# Fitting a nanobody to a heavy-metal-associated domain

How does a binder grip a surface of small hydrophobic side chains, exposed backbone and acidic groups? Alanine and valine offer little area to bury, while polar groups give up water only at a cost. This site poses that problem on the target, a heavy-metal-associated domain-containing protein from Acidocella sp.

Target sequence: MTGIQKAEGQWHEFAVPEMHCGGCVRAIEAAVKAVEPDALVVAELEARRVKVKGTLAAGVYQEAIEGAGFDARLV

Starting nanobody: QVQLVESGGGLVQPRGSLRLSCAASGFTVSSYIMSWYRQAPGKEREMVSTILEKYDVINYSDSVKGRFTISRDNAKNTVYLHMNSLKPEDTAVYYCNAQSRKVSPWGQGTQVTVSS

Backbone model:
Amino acid sequence: MTGIQKAEGQWHEFAVPEMHCGGCVRAIEAAVKAVEPDALVVAELEARRVKVKGTLAAGVYQEAIEGAGFDARLV
Amino acid sequence: QVQLVESGGGLVQPRGSLRLSCAASGFTVSSYIMSWYRQAPGKEREMVSTILEKYDVINYSDSVKGRFTISRDNAKNTVYLHMNSLKPEDTAVYYCNAQSRKVSPWGQGTQVTVSS
């Protein structure tokens, strides 16, 4: 056993139909990072999709995206 | 009407302690993502600590881990930031924020000054 590995996060994907601009993306990223600073956030503006890699339940990231002002639906 | 009021800031010596309060009206703190942010002169506002009670989530920025503790008192509808081992770098205006689709209120801020 070479060491204890940190628990790896999981990707969660959300449809975010109201995400229309870069400001929306920045607001969403900030909201997700507030609940988990080490989370990875990938926003695909043209597809209206947000992908989050993190260690928390998907509901947490949905709450964060909705807290930024945007409906979010787990895909 | 939705409102957040911060209080408890002041002037303190290094290694001192303060407790900041964020009293909410018009909504219930336990139902929302509640965060403390701070902004020092000439710097961007940065997240300090976040609590989401629904999922038992509490997070801290690396700069405050082990020194600050976020908590809440649902009977008083208030969120606290307990600040220990304060450093001059902690000098800033501290803001409370609630994240909600309908309203994302900020308070007026409370000044914390740690003498050098």

Every structure, gain and loss described here is computed rather than measured. Numbering runs sequentially along each chain, without an antibody scheme. Each variant modifies the incumbent, the best design so far. Changed residues belong to the binder, and the residues they contact belong to the target.

## 1. Position 52

Problem: Leu52, in CDR2, only grazes the target's Val60 and Glu63. What does Leu52 to Phe do to affinity?

Solution: It raises predicted affinity, and the variant becomes the incumbent. Phe52 rests against both residues, probably because its broad ring spans a gap that leucine leaves.

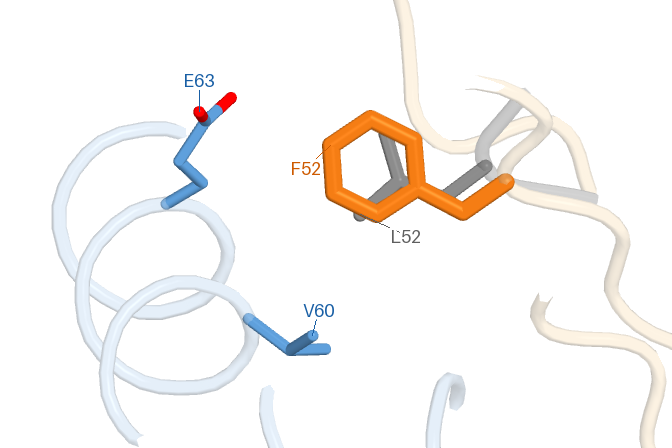
Leu52 to Phe, with the old side chain gray, the new one orange, and target Val60 and Glu63 blue. In every panel, a dashed line is a polar contact in that particular model; only those that persist from model to model count as bonds in the text.

## 2. Positions 59 and 101

Problem: Asn59 hydrogen-bonds to Val35's backbone and touches Val35 and Pro37. In CDR3, Arg101 touches Glu66 and salt-bridges Asp71. Would Asn59 to Thr with Arg101 to Lys beat the incumbent?

Solution: Yes, by prediction, and both carry forward. Thr59 keeps the same contacts, while Lys101 keeps the bridge and trades Glu66 for Gly69. Such similar contacts leave the gain unexplained.

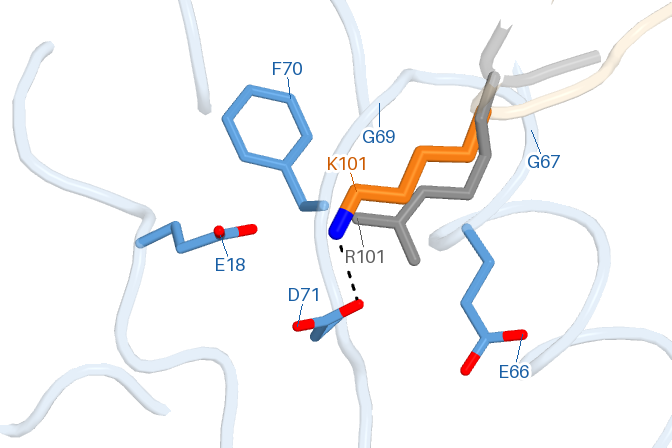
Arg101 to Lys near target Glu66, Gly69 and Asp71.

## 3. Positions 52 and 99

Problem: Phe52 contacts Val60 and Glu63, and CDR3's Gln99 contacts Ala31 and Gly67. Do Phe52 to Tyr and Gln99 to Asp make the binder less sticky?

Solution: Yes, far less in the model, with no reliable bound arrangement. Aspartate may be repelled by the acidic target helix, though tyrosine could share the blame.

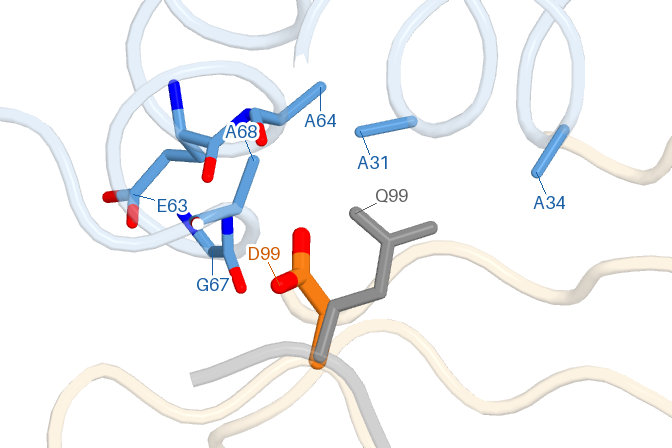
Gln99 to Asp, overlaid on the incumbent's pose, near target Ala31 and Gly67.

## 4. Positions 50, 52 and 55

Problem: In CDR2, Thr50 hydrogen-bonds to Ala34's backbone, Phe52 meets Val60 and Glu63, and Tyr55 covers Gly59 and Val60. How do Thr50 to Val, Phe52 to Leu and Tyr55 to Glu affect affinity?

Solution: Predicted affinity plunges, and the binder's placement is uncertain. Removing a bonding hydroxyl and both rings plausibly strips away too much.

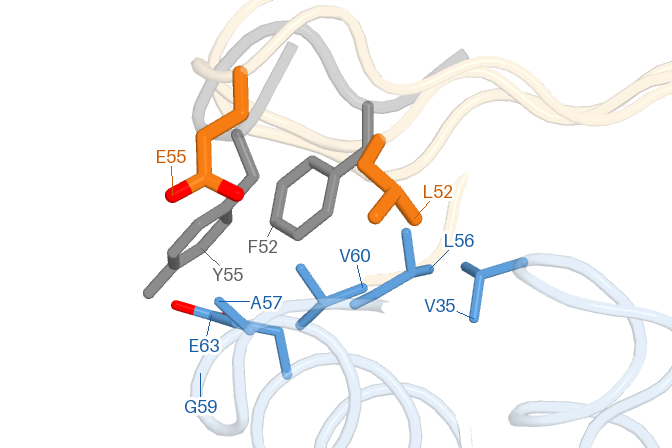
Tyr55 to Glu and Phe52 to Leu, overlaid on the incumbent's pose, near target Val60 and Glu63.

## 5. Positions 50, 57 and 99

Problem: Thr50 bonds to Ala34, Val57 touches Leu56 and Val60, and Gln99 meets Ala31 and Gly67. Would Thr50 to Leu, Val57 to Ile and Gln99 to Leu outdo the incumbent?

Solution: No, the variant is predicted to fall far short. Much of the packing survives, but Leu99 misses Ala31 and binder Met47 leaves Pro37. Leu50 lacks threonine's hydrogen bond, a likely cost.

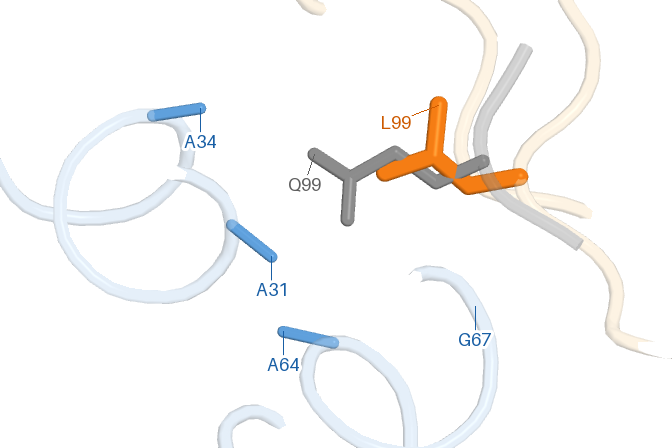
Gln99 to Leu near target Ala31 and Gly67.

## 6. Positions 35 and 50

Problem: CDR1's Ser35 brushes Ala34, the hydrogen-bond partner of Thr50. Do Ser35 to Arg and Thr50 to Asn loosen the grip?

Solution: Yes, modelled binding is much weaker, without a dependable pose. Arginine may crowd the site, and asparagine may misplace the hydrogen bond.

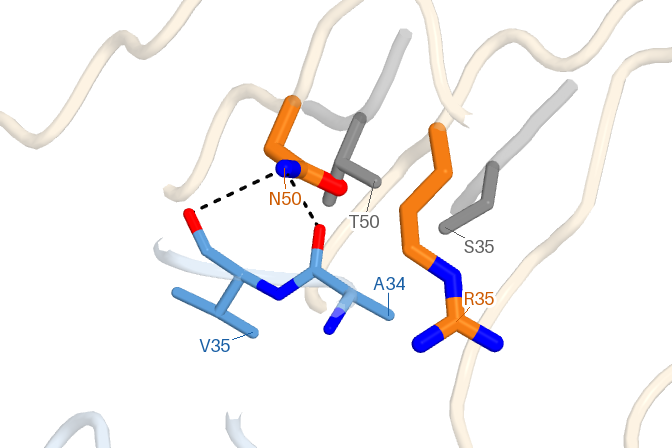
Thr50 to Asn and Ser35 to Arg near target Ala34 and Val35.

## 7. Positions 54, 55 and 100

Problem: Lys54 salt-bridges Glu63, Tyr55 covers Gly59 and Val60, and Ser100 bonds backbone to backbone with Gly67. What do Lys54 to Arg, Tyr55 to Trp and Ser100 to Arg do to affinity?

Solution: Computed affinity drops steeply, and no convincing complex emerges. Every replacement is larger, so crowding is possible.

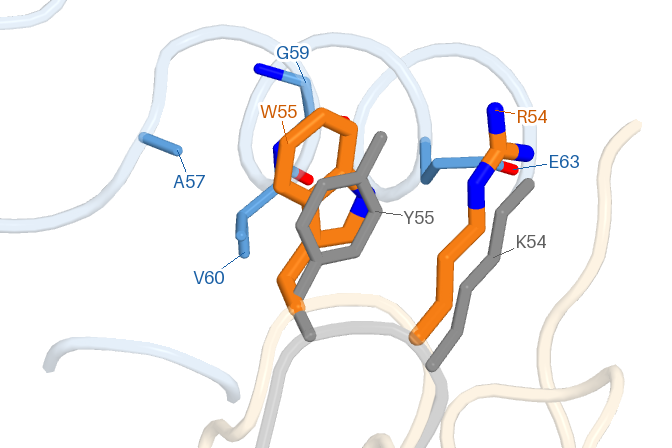
Tyr55 to Trp and Lys54 to Arg, overlaid on the incumbent's pose, near target Val60 and Glu63.

## 8. Positions 56, 99 and 103

Problem: Gln99 touches Ala31 and Gly67, while Asp56 and Val103 have no lasting partners. Would Asp56 to Asn, Gln99 to Arg and Val103 to Asp beat the incumbent?

Solution: Yes, predicted binding improves, and all three carry forward. Arg99 touches only Gly67, and Asn56 and Asp103 stay unengaged. Binder Thr50 and Lys101 even lose packing on Ala34 and Gly69, respectively. The contacts do not explain the gain, though redistributed charge might.

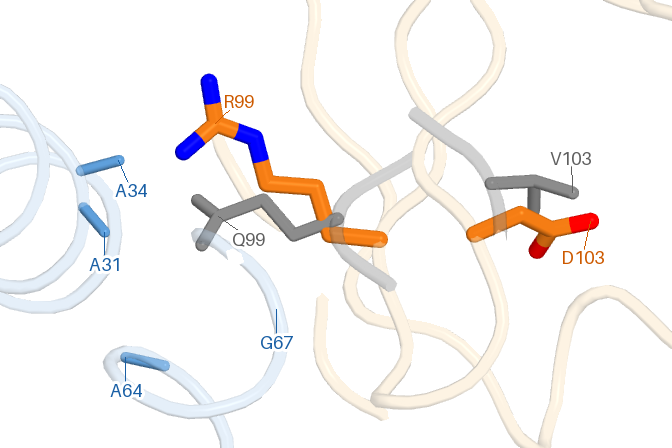
Gln99 to Arg and Val103 to Asp, with target Ala31 and Gly67.

## 9. Positions 100 and 101

Problem: Ser100 now skims Glu66 and Gly67, and Lys101 leans on Glu66. Do Ser100 to Asp and Lys101 to Arg reduce stickiness?

Solution: Yes, greatly by prediction, leaving the pose unresolved. A carboxylate near Glu66 may be repelled.

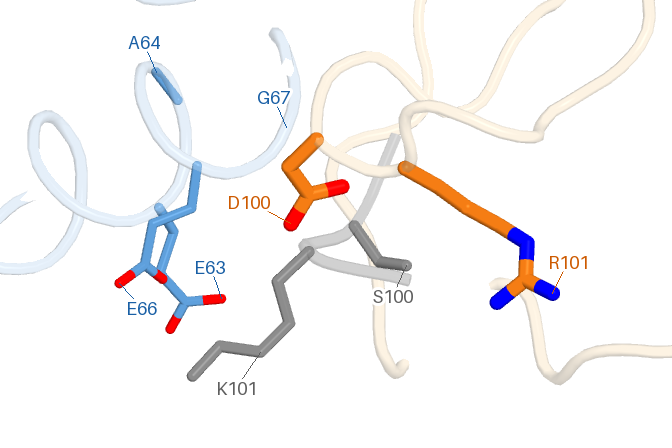
Ser100 to Asp and Lys101 to Arg, overlaid on the incumbent's pose, near target Glu66 and Gly67.

## 10. Position 57

Problem: CDR2's Val57 nestles against Leu56 and Val60. What does Val57 to Ala do to affinity?

Solution: It sharply reduces predicted affinity. Ala57 reaches only Leu56, binder Thr59 leaves Pro37, and binder Ser104 loses its hydrogen bond to Gly67. New polar links, from binder Tyr55 to Glu63 and binder Lys65 to Asp38, do not compensate. Valine's methyl groups probably complete a hydrophobic cluster.

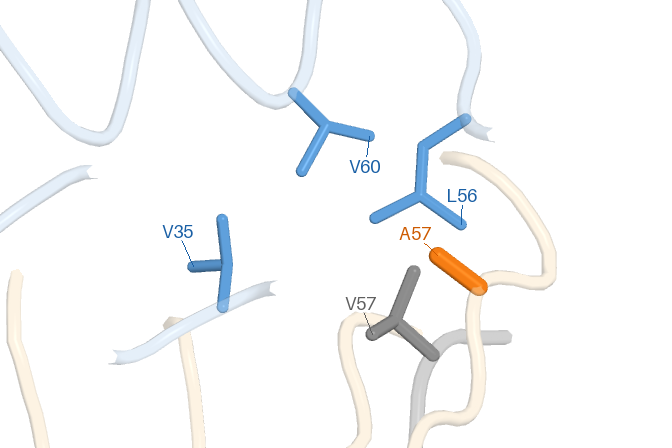
Val57 to Ala near target Leu56 and Val60.

## 11. Positions 33 and 101

Problem: CDR1's Ile33 contacts Val35, Glu63 and Ala64, and Lys101 contacts Glu66. Would Ile33 to Leu with Lys101 to Gly bind better?

Solution: No, it is expected to bind far worse. Leu33 misses Glu63 and binder Val57 leaves Val60, although new contacts include a backbone hydrogen bond from Gly101 to Gly67. Altered branching or a floppier loop could be responsible.

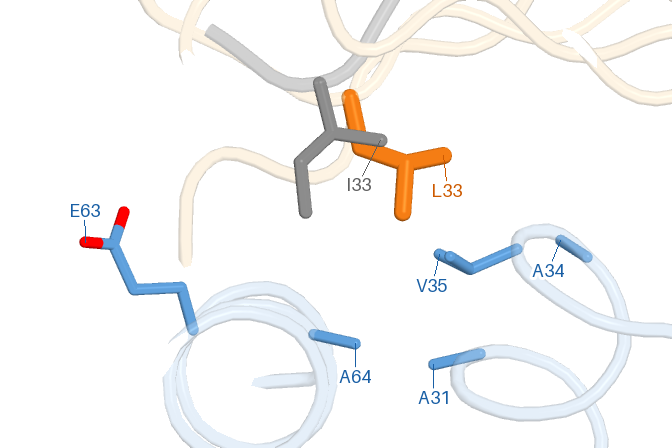
Ile33 to Leu near target Val35, Glu63 and Ala64.

## 12. Position 33

Problem: Ile33 sits against Val35, Glu63 and Ala64. Does Ile33 to Arg make the binder less sticky?

Solution: Yes, computed binding collapses, with no trustworthy placement. Although Glu63 offers an opposite charge, this largely nonpolar spot probably cannot house a long, charged side chain.

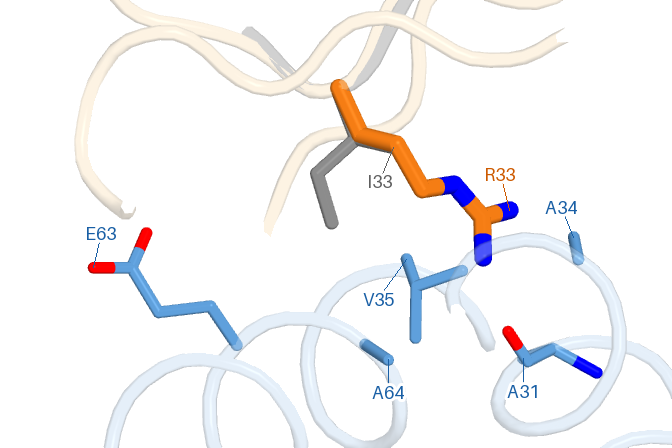
Ile33 to Arg, overlaid on the incumbent's pose, near target Val35, Glu63 and Ala64.

## 13. Positions 55, 59 and 99

Problem: Tyr55 covers Ala57, Gly59 and Val60, Thr59 bonds to Val35, and Arg99 touches Gly67. How do Tyr55 to Met, Thr59 to Ser and Arg99 to Tyr affect affinity?

Solution: Modelled affinity falls heavily, and the pose is uncertain. Losing a flat ring, a methyl group or a positive charge might each contribute.

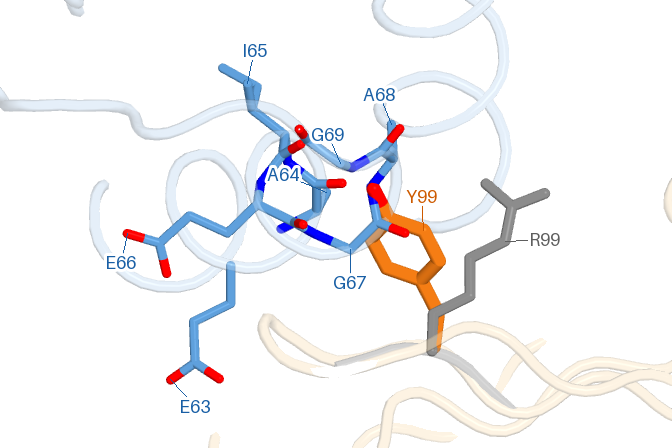
Arg99 to Tyr, overlaid on the incumbent's pose, near target Gly67.

## 14. Positions 52, 55 and 99

Problem: Phe52 and Tyr55 share Val60, and Arg99 meets Gly67. Would Phe52 to Ile, Tyr55 to Phe and Arg99 to Pro surpass the incumbent?

Solution: No, predicted binding is far poorer, with no settled complex. Isoleucine may underfill the ring's space, and proline may distort CDR3.

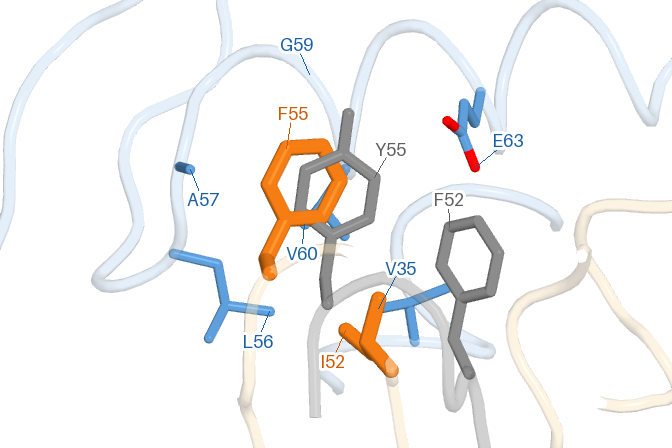
Tyr55 to Phe and Phe52 to Ile near target Val60 and Glu63.

## 15. Positions 52 and 55

Problem: Phe52 meets Val60 and Glu63, while Tyr55 covers Ala57, Gly59 and Val60. Do Phe52 to Tyr and Tyr55 to His weaken the hold?

Solution: Yes, severely in the model. Both rings keep their partners and Tyr52 adds Val35, but binder Ile33 loses Val35 and Ala64, and binder Met47 loses Ala34. The added hydroxyl may displace neighboring packing.

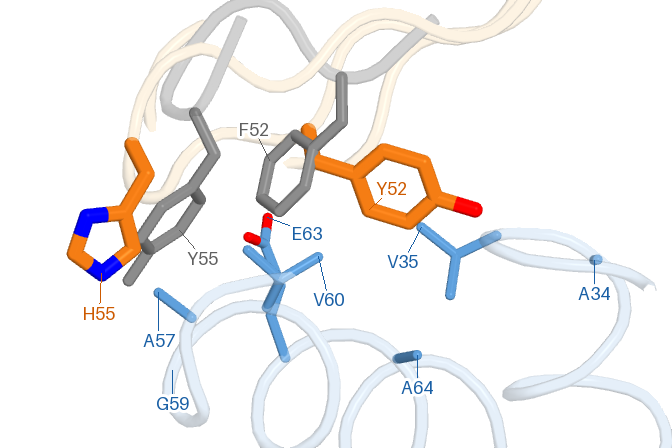
Tyr55 to His and Phe52 to Tyr near target Val35, Val60 and Glu63.

## 16. Positions 33 and 99

Problem: Ile33 touches Val35, Glu63 and Ala64, and Arg99 touches Gly67. What do Ile33 to Leu and Arg99 to Met do to affinity?

Solution: They greatly lower predicted affinity. Met99 makes only glancing contacts, Leu33 again misses Glu63, and binder Val57 again leaves Val60. The repetition suggests that isoleucine's shape matters, without isolating it.

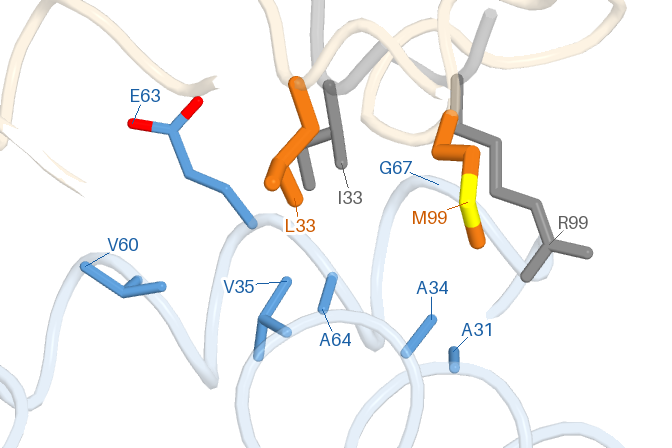
Ile33 to Leu and Arg99 to Met near target Val35, Glu63 and Gly67.

## 17. Positions 50 and 104

Problem: Thr50 and Ser104 hydrogen-bond to the backbones of Ala34 and Gly67, respectively. Would Thr50 to Leu with Ser104 to Leu beat the incumbent?

Solution: No, computed binding falls far behind. Leu50 lies against Ala34 and Val35, while Leu104 finds no lasting partner. Nonpolar bulk apparently cannot replace these hydroxyls.

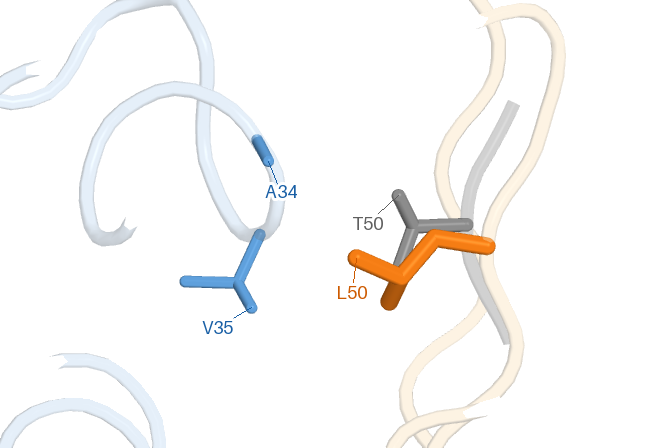
Thr50 to Leu near target Ala34 and Val35.

## 18. Positions 50, 52 and 101

Problem: Thr50 bonds to Ala34, Phe52 meets Val60 and Glu63, and Lys101 touches Glu66. Do Thr50 to Trp, Phe52 to Leu and Lys101 to Thr reduce stickiness?

Solution: Yes, drastically by prediction, without a credible pose. Tryptophan may overfill threonine's space while leucine underfills phenylalanine's.

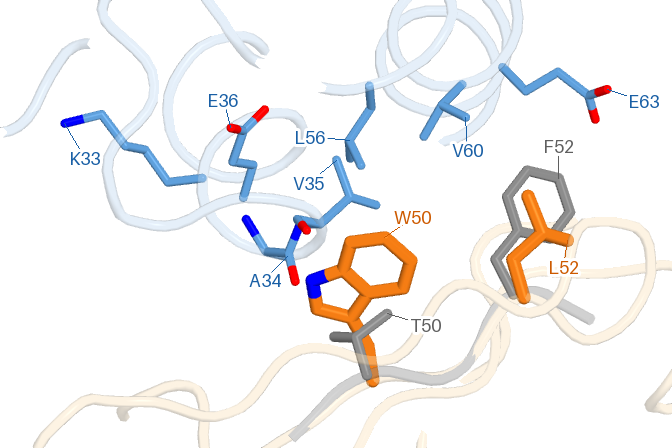
Thr50 to Trp and Phe52 to Leu, overlaid on the incumbent's pose, near target Ala34, Val35 and Val60.

## 19. Positions 52, 59 and 99

Problem: Phe52 contacts Val60 and Glu63, Thr59 contacts Val35 and Pro37, and Arg99 contacts Gly67. How do Phe52 to Leu, Thr59 to Asn and Arg99 to Lys affect affinity?

Solution: Predicted affinity is much lower. Asn59 keeps threonine's contacts and Lys99 adds Ala31, but Leu52 hardly reaches its partners and binder Ser104 loses its bond to Gly67. Given the first variant, the missing ring probably contributes.

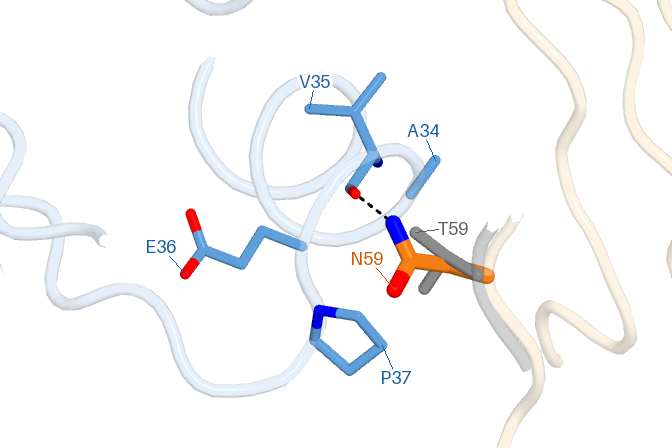
Thr59 to Asn near target Val35 and Pro37.

## What this target wants

The overall best is variant 8, predicted to bind far better than the start, with a confidently modelled interface. It carries Leu52 to Phe, Asp56 to Asn, Asn59 to Thr, Gln99 to Arg, Arg101 to Lys and Val103 to Asp.

Final nanobody: QVQLVESGGGLVQPRGSLRLSCAASGFTVSSYIMSWYRQAPGKEREMVSTIFEKYNVITYSDSVKGRFTISRDNAKNTVYLHMNSLKPEDTAVYYCNARSKKDSPWGQGTQVTVSS

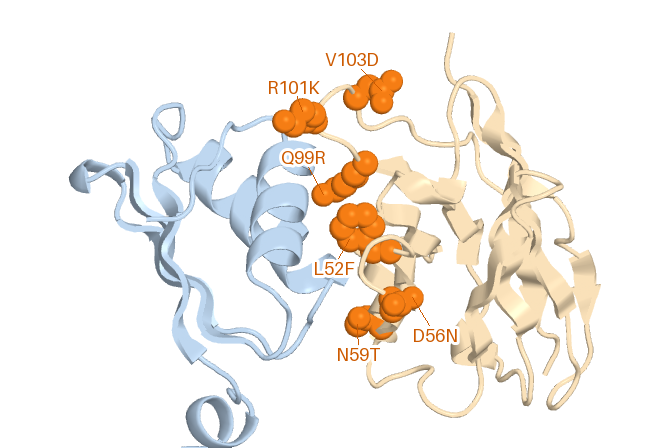
The final complex, with the target pale blue, the binder pale orange, and side chains that differ from the start as orange spheres.

The predictions favor closely fitted hydrophobic side chains: branched Ile33 against target Val35, Glu63 and Ala64, aromatic Phe52 against Val60 and Glu63, and Val57 against Leu56 and Val60. Single changes support each of these choices.

The remaining preferences rest on combined changes and are less certain. They favor small hydroxyl-bearing residues, Thr50, Thr59 and Ser104, bonding to the target backbone at Ala34, Val35 and Gly67. Binder Tyr55 lays a ring over Gly59, Lys54 pairs with Glu63, and basic Arg99 and Lys101 lie along the acidic helix. Framework Met47 covers Ala34 and Pro37 but is never varied.

The predictions argue against arginine at binder position 33, shrinking 52 or 57, and probably against replacing Thr50 or putting acids at 55, 99 or 100.